Q: The target is a multi-ubiquitin domain-containing protein from Alphaproteobacteria: MANGNNNGNGNGNGGGSPGHGGGNDHMITIYVNGTPYEVEKGPLSYAQLLVLISAAPLPENQRYAVQYSKGNNDKPTGTLIEGESVQVKKDMEFDVTPATRS

The starting nanobody, numbered sequentially, is: DVQLVESGGGLVQPGGSLRLSCAASGDYASILKIGWYRQAPGKQRELVATITSIGYPDYADSVKGRFTISRDNAKNTVYLQMNSLRPEDTAVYYCNAVTNSGSPVFINYWGQGTLVTVSS

Predicted starting complex, target first:
Amino acid sequence: MANGNNNGNGNGNGGGSPGHGGGNDHMITIYVNGTPYEVEKGPLSYAQLLVLISAAPLPENQRYAVQYSKGNNDKPTGTLIEGESVQVKKDMEFDVTPATRS
Amino acid sequence: DVQLVESGGGLVQPGGSLRLSCAASGDYASILKIGWYRQAPGKQRELVATITSIGYPDYADSVKGRFTISRDNAKNTVYLQMNSLRPEDTAVYYCNAVTNSGSPVFINYWGQGTLVTVSS
């Protein structure tokens, strides 16, 4: 396990002092179409993902197809569809593309 | 809440340059991404350029090498330097910001737009 070394280069490890606001381990980086975003850990819905990337409206016969990789161990890759959410984690990658509805 | 005010649009000859500004006010620290979209008559609004809160830029293929986005956090302002303008760049340019208000609530904010016309 690479446990001892973490990113703890900081001599200012005292950032954990009571009342000290410092790092925010709730925030993680995810990638959407290759672009990194800093977002909170937790569920991310299909609709929220489209807002994040300012997705343009599509013609009636199309929808955004969303695929992800580097997901959680039990679901390392998958598809995110309307009405669903996925638990995001560090370095998760999303591909969002228009597709013809079937 | 964020408010966006664009400026810098106008009429320019092909090959010319313009610099657009987007002044953001309100909760600037909540912005995850800010940038520019454009819409020509009869077309869908399309990405031009954006820059994330960590400074990562993204450009549409059609403007790469000609347009440059930059951010001045001291002035809460984003700039789009547009060089080598073509008639196909004629559109209304909208400033857009996406904010993170927590509890994964992402909100788009849009300016009113500034017209860029590239014509001889």
């Amino acid at each position: 396990m690479a446990n001892g070394n973490n990113n703890g280069n900081g001599n200012g490890n005292g950032g954990g002092s009571p009342g000290h606001g410092g790092g925010n381990d709730h925030m993680i980086t995810i990638y959407v179409n290759g672009t990194p975003y800093e977002v909170e850990k937790g569920p991310l819905s299909y609709a929220q993902l489209l807002v994040l990337i300012s997705a343009a409206p599509l013609p009636e016969n199309q929808r955004y197809a969303v695929q992800y990789s580097k997901g959680n161990n039990d679901k390392p890759t998958g598809t995110l569809i309307e009405g669903e959410s996925v638990q995001v984690k560090k370095d998760m990658e999303f591909d969002v593309t228009p597709a013809t509805r079937s | 809440d964020v408010q966006l005010v664009e400026s810098g649009g106008g009429l320019v000859q092909p090959g010319g340059s313009l610099r657009l500004s987007c002044a953001a006010s309100g909760d600037y620290a909540s912005i995850l991404k800010i940038g520019w979209y454009r819409q020509a008559p009869g077309k869908q609004r399309e990405l031009v350029a954006t820059i994330t809160s960590i400074g990562y830029p993204d450009y549409a293929d059609s403007v790469k090498g000609r347009f440059t986005i930059s951010r001045d956090n001291a002035k809460n302002t984003v700039y789009l330097q547009m060089n080598s303008l073509r008639p196909e760049d004629t559109a209304v340019y909208y400033c857009n910001a996406v904010t993170n208000s927590g509890s994964p609530v992402f909100i788009n904010y849009w300016g009113q737009g500034t017209l860029v016309t590239v014509s001889s």

A: All structures and binding effects here are computed estimates, untested by experiment.

Q: How does a nanobody with p.Thr52Arg, p.Ser103Glu and p.Phe106Trp look for binding?

A: Very poor; predicted binding deteriorates sharply, and no reliable complex emerges. The parent's CDR3 Phe106 rests on target Val39, Leu44, Gln48, Val51 and Leu52. Tryptophan may crowd this mostly hydrophobic patch, and Glu103 may repel target Glu40, but neither is tested alone.

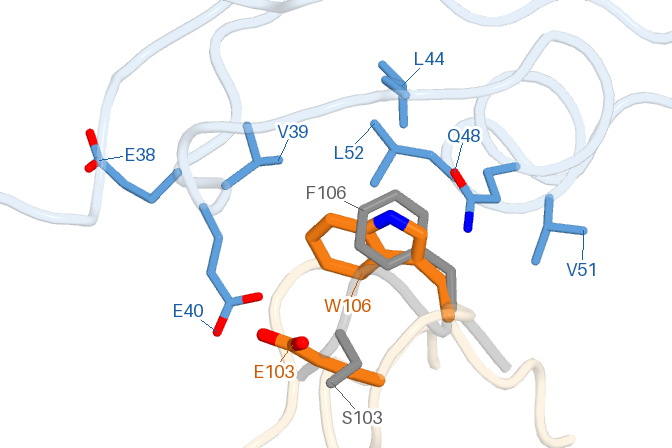
Binder p.Phe106Trp and p.Ser103Glu are overlaid on the parent's pose near target Glu40 and Leu44, with old side chains gray, new ones orange and target residues blue. Throughout, dashed lines are the polar contacts of just the one model drawn; a bond that most other predictions lack is treated as absent in the text.

Q: Do p.Leu32Ile and p.Phe106Tyr make it bind better?

A: No, predicted binding stays about the same, so the parent stands. The pose shifts and CDR1 Ile32 settles against target Leu52. Tyr106 keeps phenylalanine's partners, suggesting the patch tolerates an added hydroxyl.

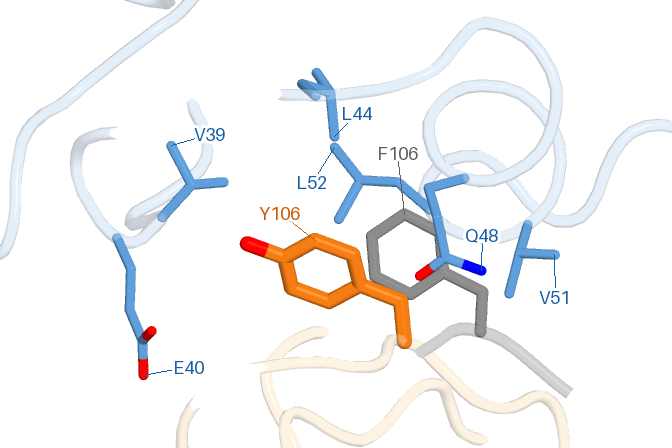
Binder p.Phe106Tyr is shown with target Val39, Leu44, Gln48, Val51 and Leu52.

Q: Were it to carry p.Thr52Ile, p.Ile54Thr and p.Phe106Trp, how would it fare?

A: Likely worse than the parent, with no dependable pose. CDR2 Ile54 lies against target Pro36 and Glu38, where threonine would offer less nonpolar surface. Tryptophan at 106 is again a suspect, though unproven.

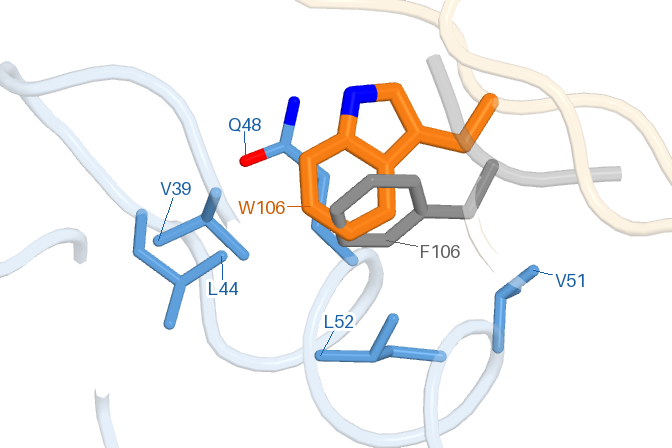
Binder p.Phe106Trp is shown with target Val39, Leu44, Val51 and Leu52.

Q: Which binds more tightly, the parent or the variant with p.Gly102Arg, p.Ser103Arg and p.Ile107Tyr?

A: The variant, by prediction, and it becomes the parent. Ser103 only grazed target Glu40; in a shifted pose, the longer, positive Arg103 forms a salt bridge with it. That plausibly helps, though Arg102 and Tyr107, without stable target contacts, could act through CDR3's shape.

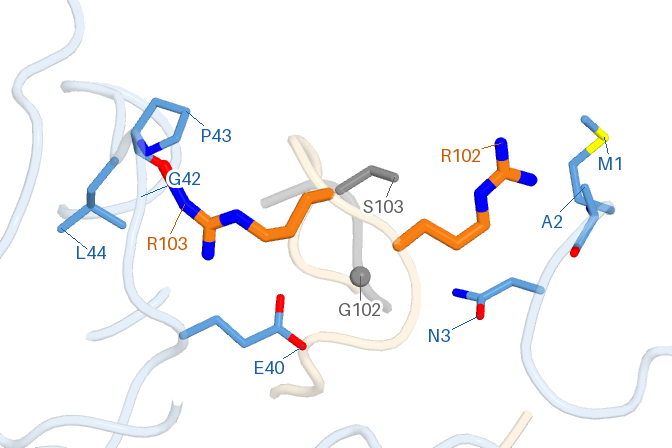
Binder p.Ser103Arg and p.Gly102Arg are shown with target Glu40, Gly42, Pro43 and Leu44.

Q: How do p.Thr52Asn and p.Arg102Ile look?

A: Poor; modeled binding deteriorates. Asn52 keeps threonine's contact with target Tyr37 and adds a hydrogen bond to target Pro36's backbone, while position 102 stays unengaged. The pose moves and binder Lys33 swaps backbone partners, but the contacts don't clearly explain the decline.

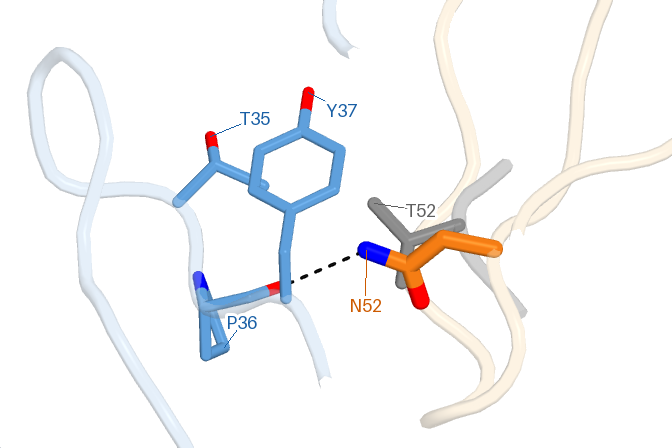
Binder p.Thr52Asn is shown with target Thr35, Pro36 and Tyr37.

Q: Do p.Tyr56Ser and p.Arg103Asn improve binding?

A: No, it is predicted to bind far worse, without a credible pose. The pair removes both the CDR2 ring covering target Thr35 and Pro36 and the charge pairing with target Glu40. Their separate costs are unknown.

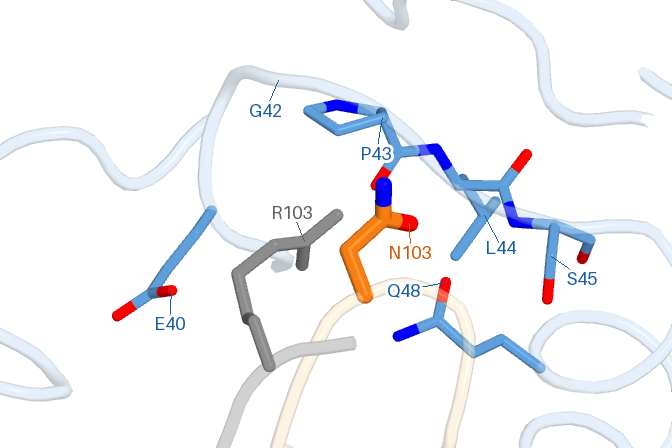
Binder p.Arg103Asn is overlaid on the parent's pose near target Glu40, Gly42 and Pro43.

Q: How would it fare with p.Ala29Pro, p.Tyr56Val and p.Phe106Leu?

A: Likely far worse than the parent; the model finds no convincing placement. Two aromatic contacts give way to smaller side chains, which may cover target Pro36 and the Leu44 patch less well. Position 29 had no regular contact, but proline could distort CDR1.

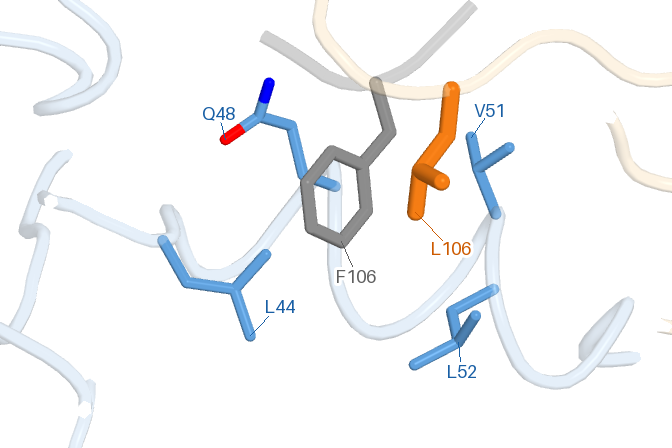
Binder p.Phe106Leu is shown with target Leu44, Gln48, Val51 and Leu52.

Q: Compare the parent with the p.Arg103Ser and p.Val105Gly variant: which binds more tightly?

A: The parent is expected to. Ser103 loses the salt bridge to target Glu40 and finds no substitute, although binder Asn100 now touches that glutamate in a shifted pose. Gly105 skims target Gln48 as valine did, but may loosen the loop.

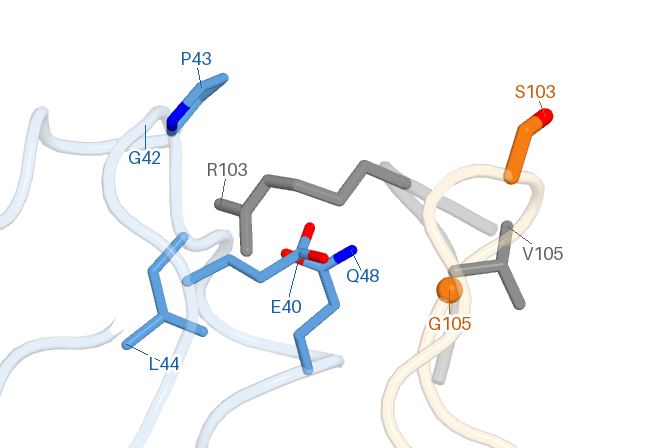
Binder p.Arg103Ser and p.Val105Gly are shown with target Glu40 and Gln48.

Q: What is the outlook for p.Arg102Trp and p.Pro104Thr?

A: Poor; computed binding weakens. Pro104's backbone hydrogen-bonded to target Gln48, whereas Thr104 meets target Gly42, Pro43 and Leu44, bonding to Pro43's backbone. Trp102 only brushes target Glu40. The rearrangement costs Arg103 its salt bridge and binder Leu32 its packing on target Leu52, perhaps outweighing the gains.

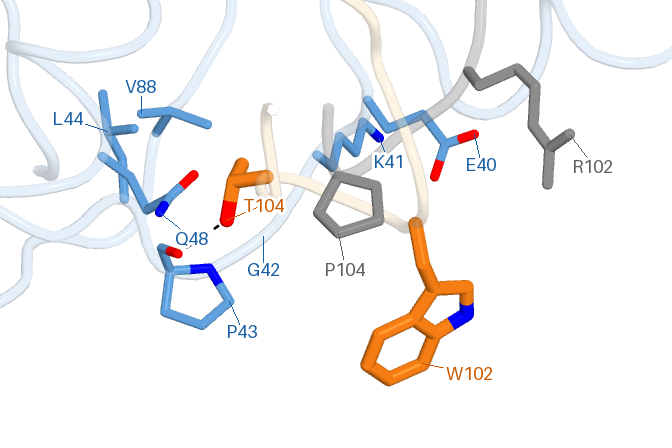
Binder p.Pro104Thr and p.Arg102Trp are shown with target Glu40, Gly42, Pro43 and Leu44.

Q: Do p.Arg103Asn and p.Pro104Leu make it bind better?

A: Yes, predicted binding goes up, making this the parent. The pose shifts, and Asn103 replaces the salt bridge with a hydrogen bond from its backbone to target Glu40. Leu104 spreads across target Val39, Glu40, Gly42, Pro43 and Leu44. Asn103 also appeared in a much weaker variant, so I infer that leucine's nonpolar packing makes the charge dispensable.

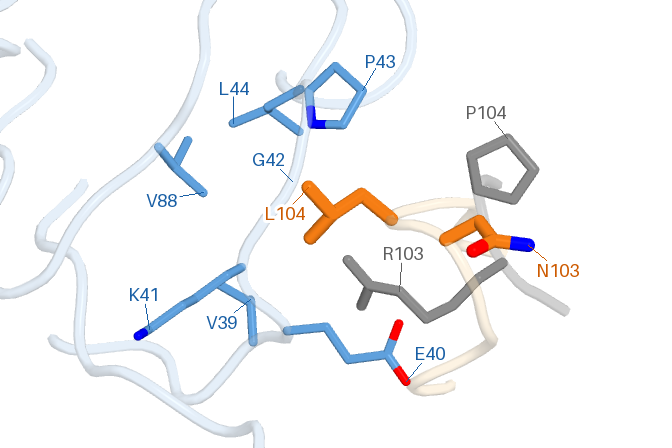
Binder p.Pro104Leu and p.Arg103Asn are shown, with the old binder overlaid on the new pose, near target Val39, Glu40 and Leu44.

Q: Were it to carry p.Tyr56Ser, p.Pro57Ile and p.Val105Lys, how would it compare?

A: Likely better than the parent, which it replaces. Ser56 keeps target Pro36 but loses Thr35, Ile57 has no lasting contact, and Lys105 touches target Gln48 less than valine did. Those changes hardly explain a gain. Elsewhere, binder framework Gln44 gains a hydrogen bond to target Pro57's backbone and binder Ile54 regains target Glu38, which may contribute.

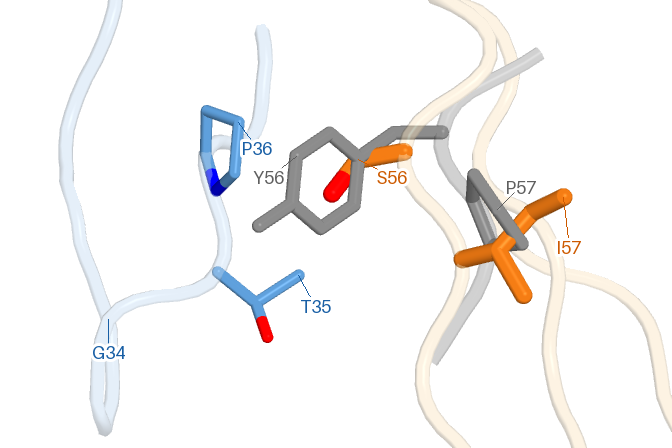
Binder p.Tyr56Ser and p.Pro57Ile are shown with target Gly34, Thr35 and Pro36.

Q: Which binds more tightly, the parent or the variant with p.Leu32Ser, p.Ile54Val and p.Val98Ala?

A: The parent, by a wide predicted margin; the variant has no trustworthy pose. All three side chains shrink, probably thinning the packing of binder Ile54 on target Pro36 and Glu38, and of binder Val98 on target Leu52. Binder Leu32 was only a marginal contact.

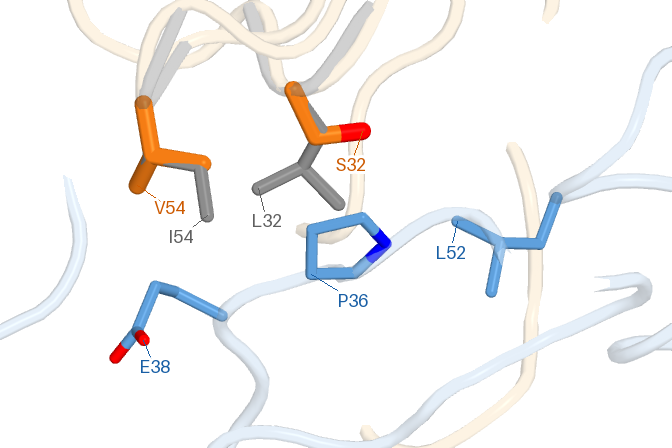
Binder p.Ile54Val and p.Leu32Ser are overlaid on the parent's pose near target Pro36, Glu38 and Leu52.

Q: How do p.Leu104Ile and p.Asn108Gln look?

A: Very poor; modeled binding falls steeply. In a shifted pose, Ile104 touches target Glu40, Lys41 and Gly42 but loses Val39, Pro43 and Leu44. The longer Gln108 keeps a hydrogen bond to target Ser54 but loses the one to target Val51's backbone. Shape seems to matter even between chemically similar residues.

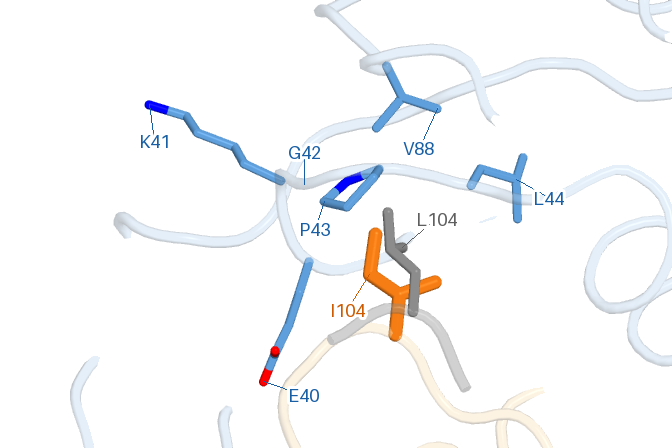
Binder p.Leu104Ile is shown, with the old binder overlaid on the new pose, near target Glu40, Lys41 and Gly42.

Q: Do p.Leu32Ile and p.Asp58Ile strengthen binding?

A: No, it is predicted to bind far worse. Ile32 and CDR2 Ile58 turn glancing contacts into packing on target Leu52 and Thr35, respectively, while binder Gln44 loses its hydrogen bond. The contacts don't account for so large a drop. Ile32 appeared harmless earlier, casting some suspicion on Ile58.

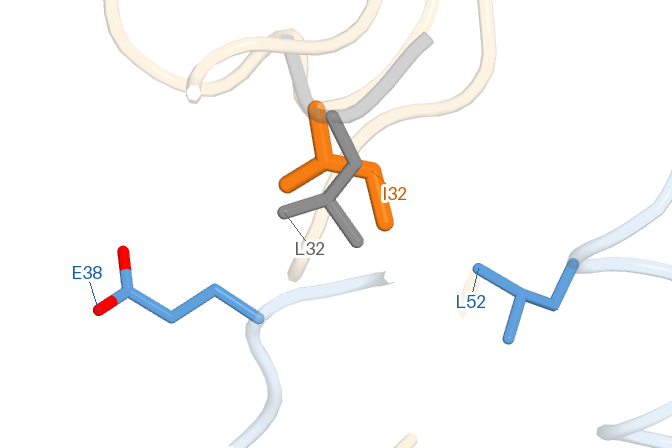
Binder p.Leu32Ile is shown with target Glu38 and Leu52.

Q: How would it fare with p.Asn96Gly and p.Leu104Lys?

A: Likely far worse than the parent. Gly96 lacks the side chain that hydrogen-bonded to target Ser54. Lys104 leaves leucine's site for target Glu82, plausibly because a charge suits that surface poorly. The pose shifts, and binder Val98 comes off target Leu52.

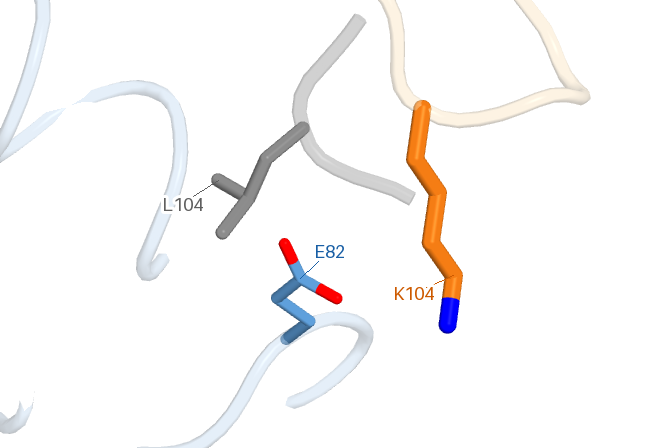
Binder p.Leu104Lys is shown, with the old binder overlaid on the new pose, near target Glu82.

Q: Compare the parent with the p.Ser53Asp and p.Ser56Tyr variant: which binds more tightly?

A: The variant, by prediction, so both mutations are kept. Tyr56 again covers target Thr35 as well as Pro36, while CDR2 position 53 has no consistent contact before or after. The broad ring is the likelier contributor, suggesting that the earlier Ser56 variant improved despite its serine.

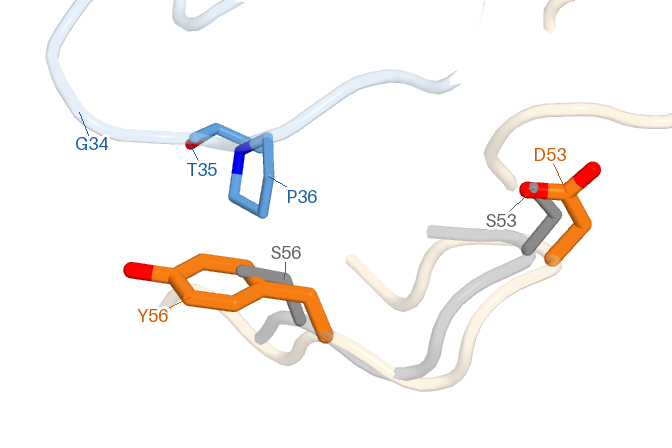
Binder p.Ser56Tyr and p.Ser53Asp are shown with target Gly34, Thr35 and Pro36.

Q: Which design is best overall?

A: That last variant, predicted to bind far better than the start, with a confidently modeled interface. It carries p.Ser53Asp, p.Pro57Ile, p.Gly102Arg, p.Ser103Asn, p.Pro104Leu, p.Val105Lys and p.Ile107Tyr: DVQLVESGGGLVQPGGSLRLSCAASGDYASILKIGWYRQAPGKQRELVATITDIGYIDYADSVKGRFTISRDNAKNTVYLQMNSLRPEDTAVYYCNAVTNSRNLKFYNYWGQGTLVTVSS

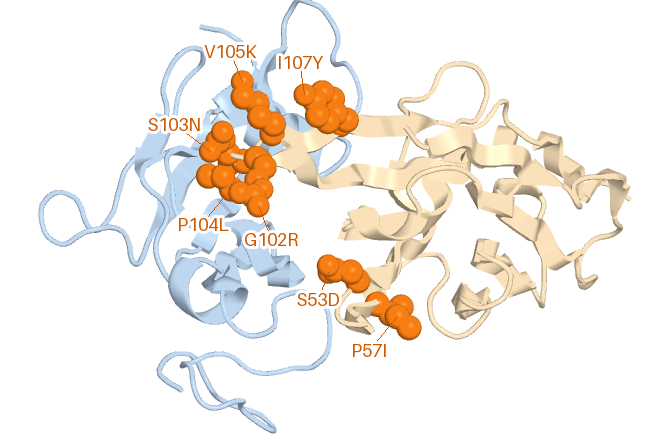
The final complex shows the target in pale blue and the binder in pale orange, with side chains that differ from the start as orange spheres.

Q: What does this target want from a binder?

A: The predictions favor nonpolar coverage of target Val39, Pro43, Leu44, Val51 and Leu52, supplied by binder Leu104, Val98 and phenylalanine, or perhaps tyrosine, at 106. Along the target's Thr35 to Glu38 strand, they favor binder Ile54 and Tyr56.

Binder Lys33, Asn96 and Asn108 supply hydrogen bonds to target Ser54 and the neighboring helix backbone, with framework Tyr37 and Trp110 packing alongside. Target Glu40 takes either a salt bridge from binder Arg103 or, with Leu104 present, a backbone hydrogen bond from Asn103.

The predictions disfavor variants with tryptophan or leucine at binder position 106, isoleucine or lysine at 104, glutamate at 103, isoleucine at 58, smaller residues at 54 or 98, or replacements for Thr52, Asn96 or Asn108. Because mutations always came in groups, each individual preference remains an inference.